Antibody Fv substitutions against a Streptomyces C40 family peptidase

Target, a Streptomyces C40 family peptidase or one domain of it: LGDDSSASGRAAAAFSAAQSKIGSPYVYGASGPSSYDCSGLTSWAYAQAGVSIPRTSEAQAGIGTRLTRSQLQVGDLVFFFNDLHHVGLYAGNGQILHAPRTGTVVRYESMDTIGGPFMFGVRV

Starting antibody Fv: VH: QVKLVESGGGVVQPGRSLRLSCEASGFTFSNSMDHWVRQAPGKGLEWVAVIYDDGGDTYYADSVKGRFTISRDNSKNTVFMQMDSLRAEDTAVYYCHRFAVENDEQFYYWGQGTLVTVSS VL: DIQMTQSPSTLSASVGDRVTITCRASQFNVGELAWYQQKPGKAPKLLIYKVSELASGVPSRFSGSGSETHFTLTISSLQPDDVATYYCQESSHRGLTFGQGTKVEIK

This is the structural model for those sequences.
């Protein structure tokens, strides 16, 4: 959907890259190409779109303007928990694409079932 | 075959400084996180600091923020911790701990520790 | 911040007993969970990583299980060599959190 000169173009490319990794195992500390943790997936995905973002979810939360839930677009970073320890890519329709935790895989999940509060989004 | 060796511990007066070193030998990992973990006499393990290999991101326990600085020299495969404004409560054995991921496998390495004693 | 609450603080059991140590995380979505054994004067020794994976060289009587906020370390048949203090460790991107430890004794 995105234009290559816009944030939506970068976000669409990053989201498409992350989709190619659905089913990849969660491994704490991993950032690809075979396994990921939460911010490892997001940083890898944006690197495929030519954009470098920080490695940790907490640092990623500081790289742009904070977005409300209604402002989210596909590919935006979405942060959870008061300490911002979890991040995924907005997938539309209240869903995220993320690497959740040990014992799971990169998958879609409702923002309402993460186990902690949505805090804000960030557009890369 | 990876071995971590800490050095730089000793006895110092409150308010003074020490610099700890942790030299790794064996093979070099990318995609690693290096920690300092301490244990006061008779107490449990307490995390102190971490440094990431991929840009030098660092995080600190609240008890040491502003006083301790973790750093690393990848060319020497060595992690440092500069400890300033030392207090009696910093007395502990300090362990170097490397966590690495390679080929989807996690590797946990620990040194044997170096003792820091802060007393008059 | 995640807090790890370990129980019991001290455990006394006979040789051959099955023992269970628990850790509870204060937050859902714990990233990584490991267990360590530590004997006096020694560095921590990894027993379990990735919640349930046995570390190399660790006897098969040790096992780990759990998910979300509740995790357990089990020793299926306690041996004299298992007298030690055990710690759970949670890993996050901002650092590590250890449980307060469980001292295991033979009675």
């Amino acid at each position: 959907l995105g234009d290559d000169s816009s944030a939506s173009g970068r976000a669409a490319a990053a989201f498409s890259a992350a989709q190619s990794k659905i089913g990849s195992p969660y491994v704490y500390g991993a950032s690809g190409p075979s396994s990921y943790d939460c911010s490892g997936l997001t940083s890898w995905a944006y690197a495929q779109a030519g954009v470098s973002i920080p490695r940790t979810s907490e640092a990623q939360a500081g790289i742009g303007t904070r977005l409300t839930r209604s402002q989210l677009q596909v590919g935006d970073l979405v942060f959870f928990f008061n300490d911002l320890h979890h991040v995924g890519l907005y997938a539309g329709n209240g869903q995220i694409l993320h690497a959740p935790r040990t014992g799971t895989v990169v998958r879609y999940e409702s923002m309402d079932t993460i186990g902690g509060p949505f805090m804000f989004g960030v557009r890369v | 075959q990876v071995k971590l060796v800490e050095s730089g511990g000793g006895v110092v007066q409150p308010g003074r400084s020490l610099r700890l070193s942790c030299e790794a030998s064996g093979f070099t990992f990318s995609n690693s996180m290096d920690h300092w973990v301490r244990q006061a006499p008779g107490k449990g393990l307490e995390w102190v600091a971490v440094i990431y290999d991929d840009g030098g991101d660092t995080y600190y326990a609240d008890s040491v923020k502003g006083r301790f600085t973790i750093s690393r020299d990848n060319s020497k495969n060595t992690v440092f911790m500069q400890m300033d404004s030392l207090r009696a409560e910093d007395t502990a054995v300090y362990y170097c701990h490397r966590f690495a991921v390679e080929n989807d496998e996690q590797f946990y390495y620990w040194g044997q520790g170096t003792l820091v004693t802060v007393s008059s | 911040d995640i807090q790890m609450t370990q129980s019991p603080s001290t455990l006394s059991a006979s040789v051959g007993d099955r023992v269970t140590i628990t850790c509870r995380a204060s937050q859902f979505n714990v990233g990584e969970l490991a267990w360590y054994q530590q004997k006096p004067g020694k560095a921590p020794k990894l027993l379990i990583y990735k919640v349930s994976e046995l570390a190399s060289g660790v006897p098969s009587r040790f096992s780990g299980s759990g998910s979300e906020t509740h995790f357990t370390l089990t020793i299926s048949s306690l041996q004299p060599d298992d007298v030690a203090t055990y710690y759970c460790q949670e890993s996050s991107h901002r650092g590590l959190t250890f449980g307060q430890g469980t001292k295991v004794e033979i009675k």

The site is mostly loops. Target Tyr28 lies among residues from both antibody chains, flanked by Gly29 to Ser35 on the heavy-chain side, Arg101 and Thr102 on the light-chain side, and the stretch from Arg55 to Glu58. Antibody residues carry H: (heavy) or L: (light) and are numbered sequentially along each chain; unprefixed residues are the target's. All structures and effects come from comparing computed models, and none is measured. Each design is compared with the parent, the best design so far.

1. H:Gln106Arg + L:Asn29Asp comes out far behind in the prediction. In the parent, H:Gln106 touches Val27 and hydrogen-bonds to the Tyr28 backbone, while L:Asn29 rests on Phe81 and bonds to His86 and Arg101. Charging these neutral amides may disrupt that network, but the variant cannot be placed reliably, so its contacts are unknown.

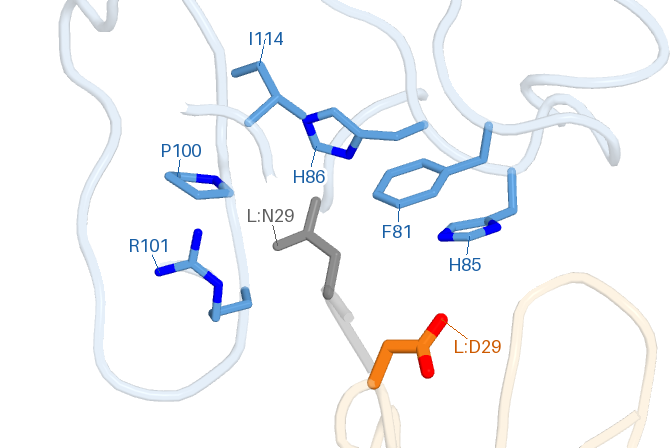
L:Asn29Asp near Phe81, His86 and Arg101, with the old side chain gray, the new one orange and target residues blue. These views use one predicted model apiece and draw its polar contacts as dashes; the text follows the consensus of the predictions, so the two can differ.

2. With H:Tyr59Phe + L:Arg94Gln, the prediction falls behind the parent. H:Phe59 still lies against Thr56 but lacks the hydroxyl that bonded to it, and L:Gln94 touches Glu58 without the former salt bridge. Either polar loss could explain the result.

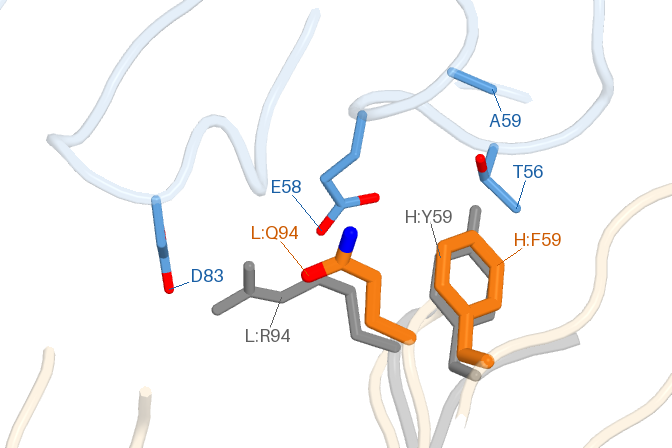
H:Tyr59Phe and L:Arg94Gln beside Thr56 and Glu58.

3. L:Glu32Thr + L:Ser92Asp also comes out behind. The shorter L:Thr32 keeps contact with Tyr28 but gives up the hydrogen bond to Thr102. L:Asp92 retains its backbone bond to Tyr28 while bringing a negative charge near Asp83, which is probably unfavorable.

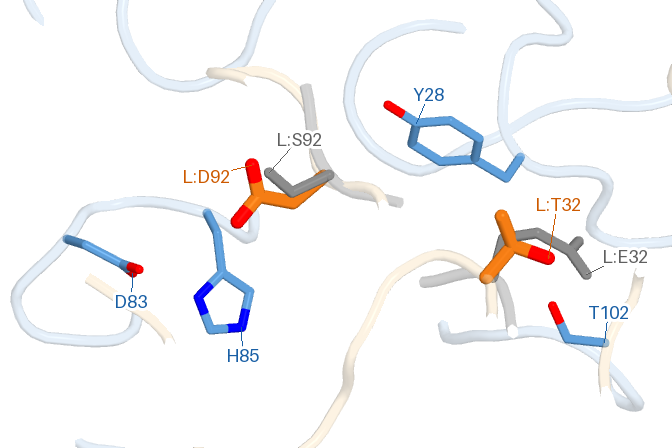
L:Glu32Thr and L:Ser92Asp with Tyr28, Asp83 and Thr102.

4. The prediction puts H:Tyr59Phe + L:Phe28Trp behind. The larger L:Trp28 adds Arg101 to its contacts with Ile114 and Gly115, but neighboring L:Gln27 loses Asp83 and His85. H:Phe59 again forfeits the Thr56 hydrogen bond, a possible cost shared with design 2, although H:Asp57 now bonds there.

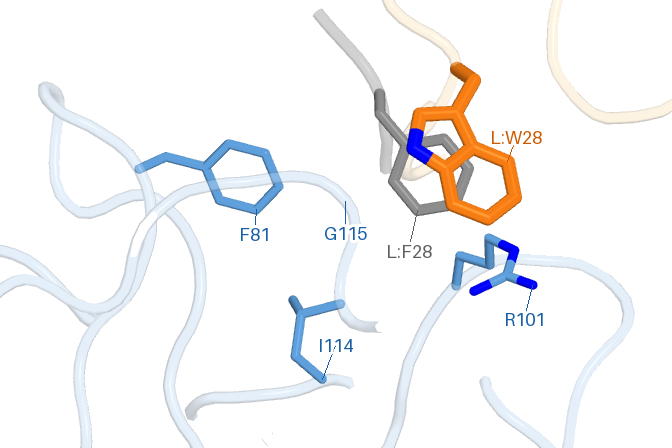
L:Phe28Trp beside Arg101, Ile114 and Gly115.

5. H:Gln106Gly + L:Ser92Arg finishes behind the parent. Glycine gives up the glutamine's contacts with Val27 and the Tyr28 backbone. L:Arg92 keeps its backbone bond to Tyr28 and gains a salt bridge to Asp83, apparently too little to compensate.

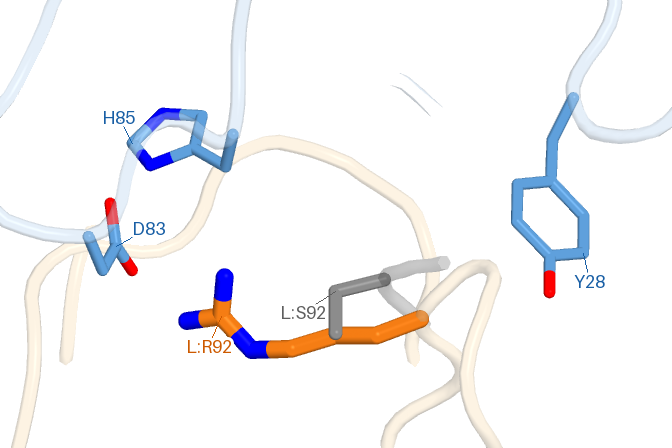
L:Ser92Arg with Tyr28, Asp83 and His85.

6. For H:Gln106Gly + L:Ser92Asn, the predicted result is far behind. The H:Gln106 contacts vanish again, and L:Asn92 keeps only the backbone bond to Tyr28. Since only L:92 differs from design 5, arginine appears to soften the loss better than asparagine, perhaps by pairing with Asp83.

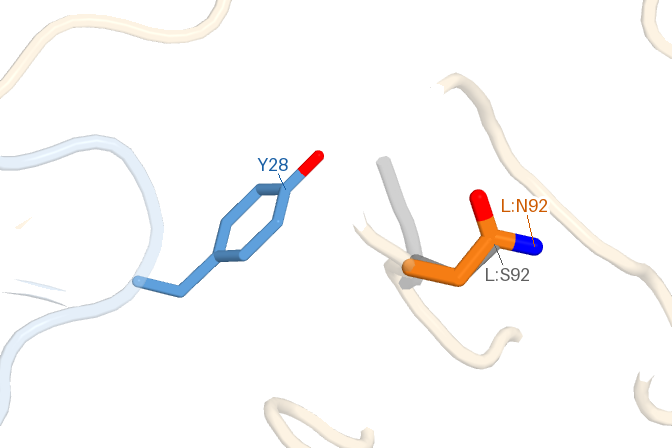
L:Ser92Asn next to Tyr28.

7. H:Asp104Glu + L:Gln27Gly comes out behind. The longer H:Glu104 touches Pro25, Ser34 and Ser35 but loses the aspartate's hydrogen bond to Ser35. L:Gly27 abandons the bond to Asp83 and the contact with His85. The added packing seemingly does not replace these interactions.

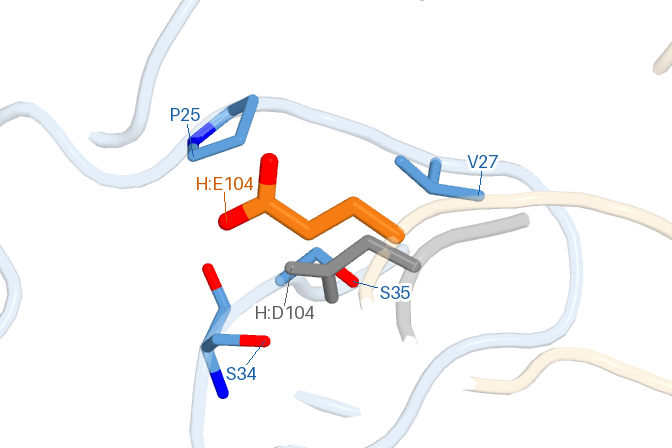
H:Asp104Glu beside Pro25, Ser34 and Ser35.

8. H:Tyr52Asp + L:Lys50Arg lands behind in the prediction. L:Lys50 only grazed Val27 and Thr102, whereas arginine bonds to the Tyr26 backbone. However, H:Asp52 makes no lasting contact where the tyrosine ring covered Arg55 and Thr56, and H:Met33 leaves Tyr28. Lost packing is the likelier cause.

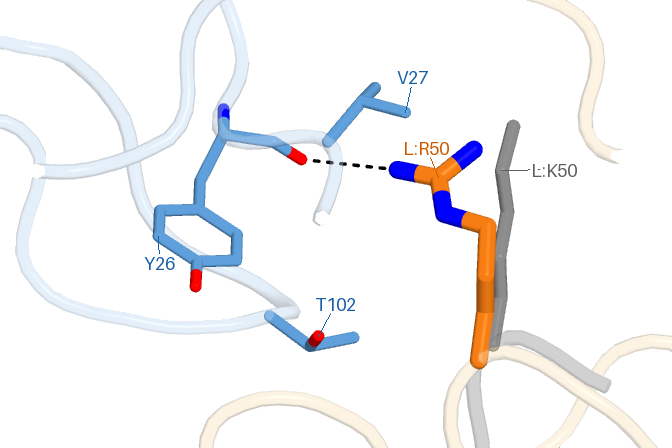
L:Lys50Arg with Tyr26, Val27 and Thr102.

9. H:Gly56Ile + L:His93Glu comes out ahead in the prediction and becomes the parent. L:His93 bonded to Asp37 and Ser39. Glutamate keeps the Ser39 bond and the Thr56 contact, and adds packing and a hydrogen bond to the backbone at Ser57. A backbone amide suits a carboxylate, which may outweigh repulsion from Asp37. H:56 has no stable target contact before or after, though an indirect contribution is possible.

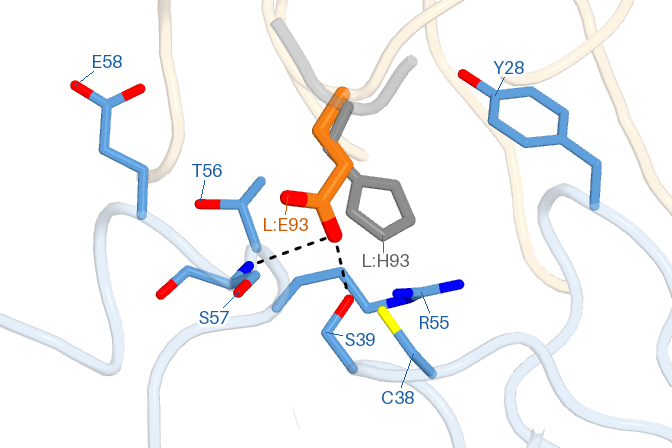
L:His93Glu among Ser39, Thr56, Ser57 and Glu58.

10. H:Asn31Gln + L:Arg94His comes out about level and is not kept. H:Gln31 stays against Ala30 and bonds to the backbone of Ser31 instead of its side chain. L:His94 replaces the Glu58 salt bridge with a hydrogen bond. Both positions keep a polar link, which may explain the tolerance.

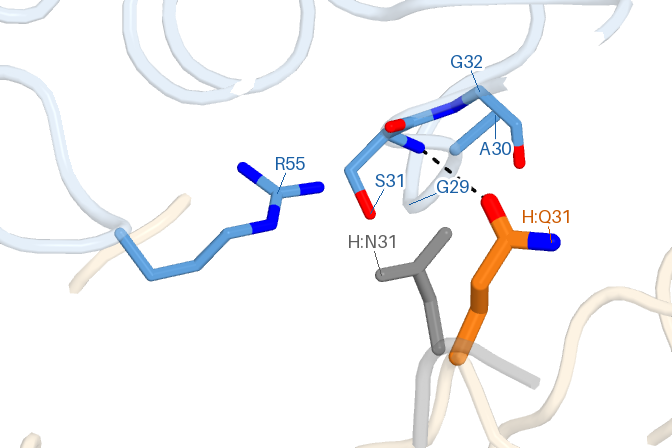
H:Asn31Gln beside Ala30 and Ser31.

11. The prediction places L:Val30Thr + L:Ser91Ala ahead, and both substitutions are carried forward. L:Thr30 just brushes Tyr28, where valine had no regular contact, and L:Ala91 sits against Tyr28 as serine did. A methyl group may suit the ring better than a hydroxyl, but these small contact changes do not clearly explain the gain.

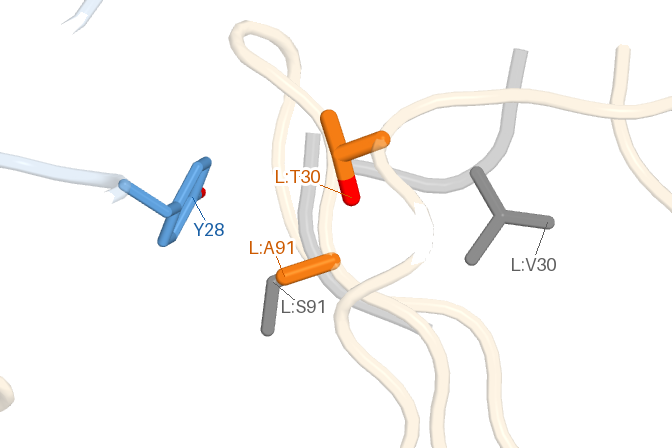
L:Val30Thr and L:Ser91Ala around Tyr28.

12. H:Met33Ile + L:Thr30Tyr is roughly even with the parent, which stays. The branched H:Ile33 loses methionine's packing with Tyr28 and only skims Gly29, while L:Tyr30 reaches His85. A loss and a gain may cancel, or both may matter little.

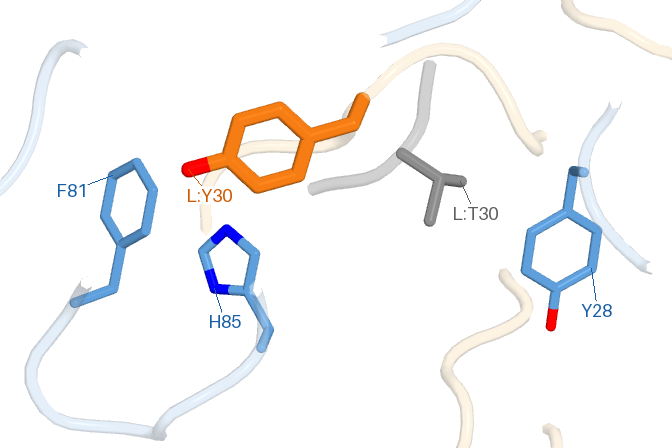
L:Thr30Tyr with Tyr28, Phe81 and His85.

13. With H:Tyr59Arg + H:Phe99Leu, the design comes out behind. H:Arg59 trades its Thr56 contacts for a salt bridge to Glu58, and H:Leu99 still touches Tyr28, without an aromatic ring. H:Asp53 gains a salt bridge to Arg55, but H:Asn31 loses its bonds to Ser31 and Gly32. The new charge pairs apparently cannot make up the difference.

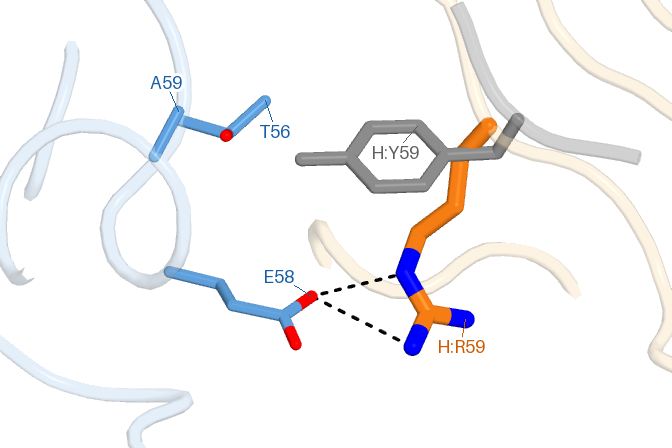
H:Tyr59Arg near Thr56 and Glu58.

14. H:Asp57Ser + L:Thr30Asn moves ahead in the prediction and becomes the parent. H:Ser57 gives up the aspartate's packing and hydrogen bond to the backbone at Arg55, but H:Asp54 takes over both. L:Asn30 goes from threonine's marginal contact to bonding with Tyr26, lying against Arg101 and bonding through its backbone to Thr102. This network plausibly drives the gain, although the substitutions are not tested separately. L:Glu93 meanwhile loses Ser39 and lies near the like-charged Glu58.

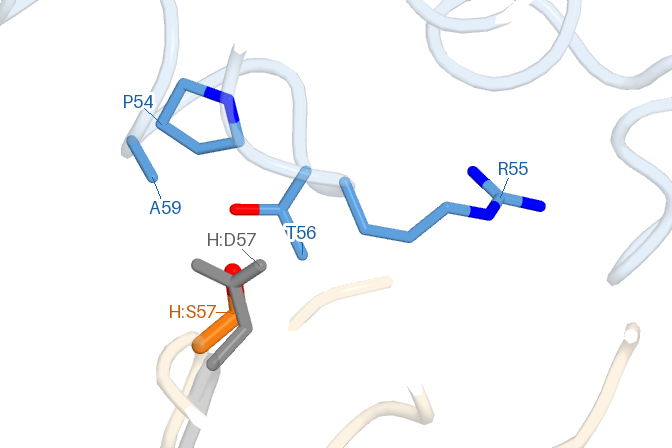
H:Asp57Ser beside Pro54, Arg55, Thr56 and Ala59.

15. H:Asn31Glu + H:Asp104Glu falls behind. H:Glu31 keeps the bonds to the Ser31 and Gly32 backbone but loses the one to the Ser31 side chain. H:Glu104 still touches Ser34 and Ser35 but bonds to neither. As in design 7, the extra methylene seems to misplace the carboxylate.

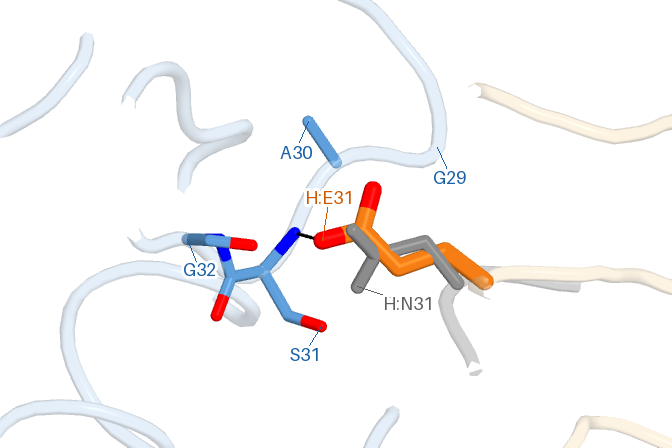
H:Asn31Glu along Gly29, Ala30, Ser31 and Gly32.

16. H:Asn31Leu + H:Tyr52Ile comes out far behind in the prediction. Leucine cannot reproduce the asparagine's side-chain hydrogen bonding to the Ser31 loop and only grazes Gly29. H:Ile52 keeps Thr56 but loses Arg55, as does H:Asp54. The antibody shifts on the target, suggesting that one or both original residues help position it.

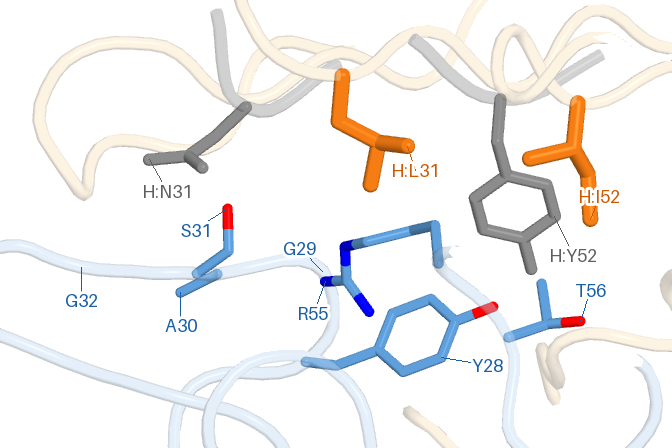
H:Asn31Leu and H:Tyr52Ile with Gly29, Ser31, Arg55 and Thr56.

The best overall is design 14, which comes out far ahead of the start, with a confidently predicted interface. It carries H:Gly56Ile + H:Asp57Ser + L:Val30Asn + L:Ser91Ala + L:His93Glu.

Final sequence: VH: QVKLVESGGGVVQPGRSLRLSCEASGFTFSNSMDHWVRQAPGKGLEWVAVIYDDGISTYYADSVKGRFTISRDNSKNTVFMQMDSLRAEDTAVYYCHRFAVENDEQFYYWGQGTLVTVSS VL: DIQMTQSPSTLSASVGDRVTITCRASQFNNGELAWYQQKPGKAPKLLIYKVSELASGVPSRFSGSGSETHFTLTISSLQPDDVATYYCQEASERGLTFGQGTKVEIK

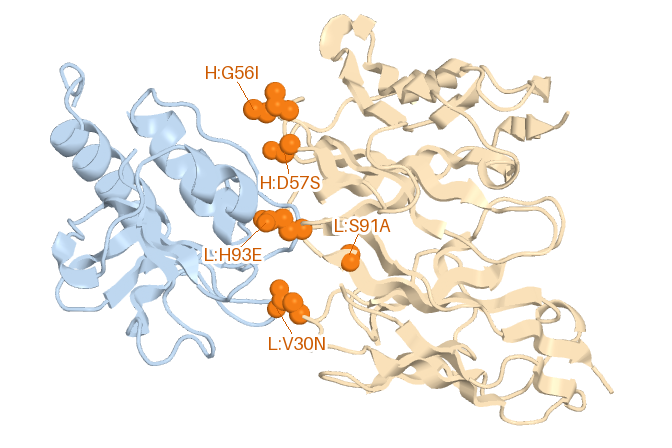
The final complex, with the target pale blue, the antibody pale orange and side chains that differ from the start as orange spheres.

Although paired substitutions leave individual contributions uncertain, the predictions favor enclosing Tyr28 with nonpolar side chains at H:Met33, H:Phe99 and L:Ala91, supported by hydrogen bonds from H:Gln106 and the L:92 backbone. Arg55 and Thr56 are best covered by tyrosines at H:52 and H:59. The Ser31 to Ser35 loop suits a neutral amide at H:31 and a short carboxylate at H:104. Near Tyr26 and Thr102, the models favor L:Asn30 and L:Glu32. Around Ser57 and Glu58, they favor glutamate at L:93 to engage the backbone, and arginine or histidine at L:94.

The predictions argue against replacing H:Gln106 or either tyrosine, lengthening H:Asp104, making H:31 hydrophobic, or placing an acid at L:92 beside Asp83. New salt bridges do not rescue the designs that give up existing packing and hydrogen bonds.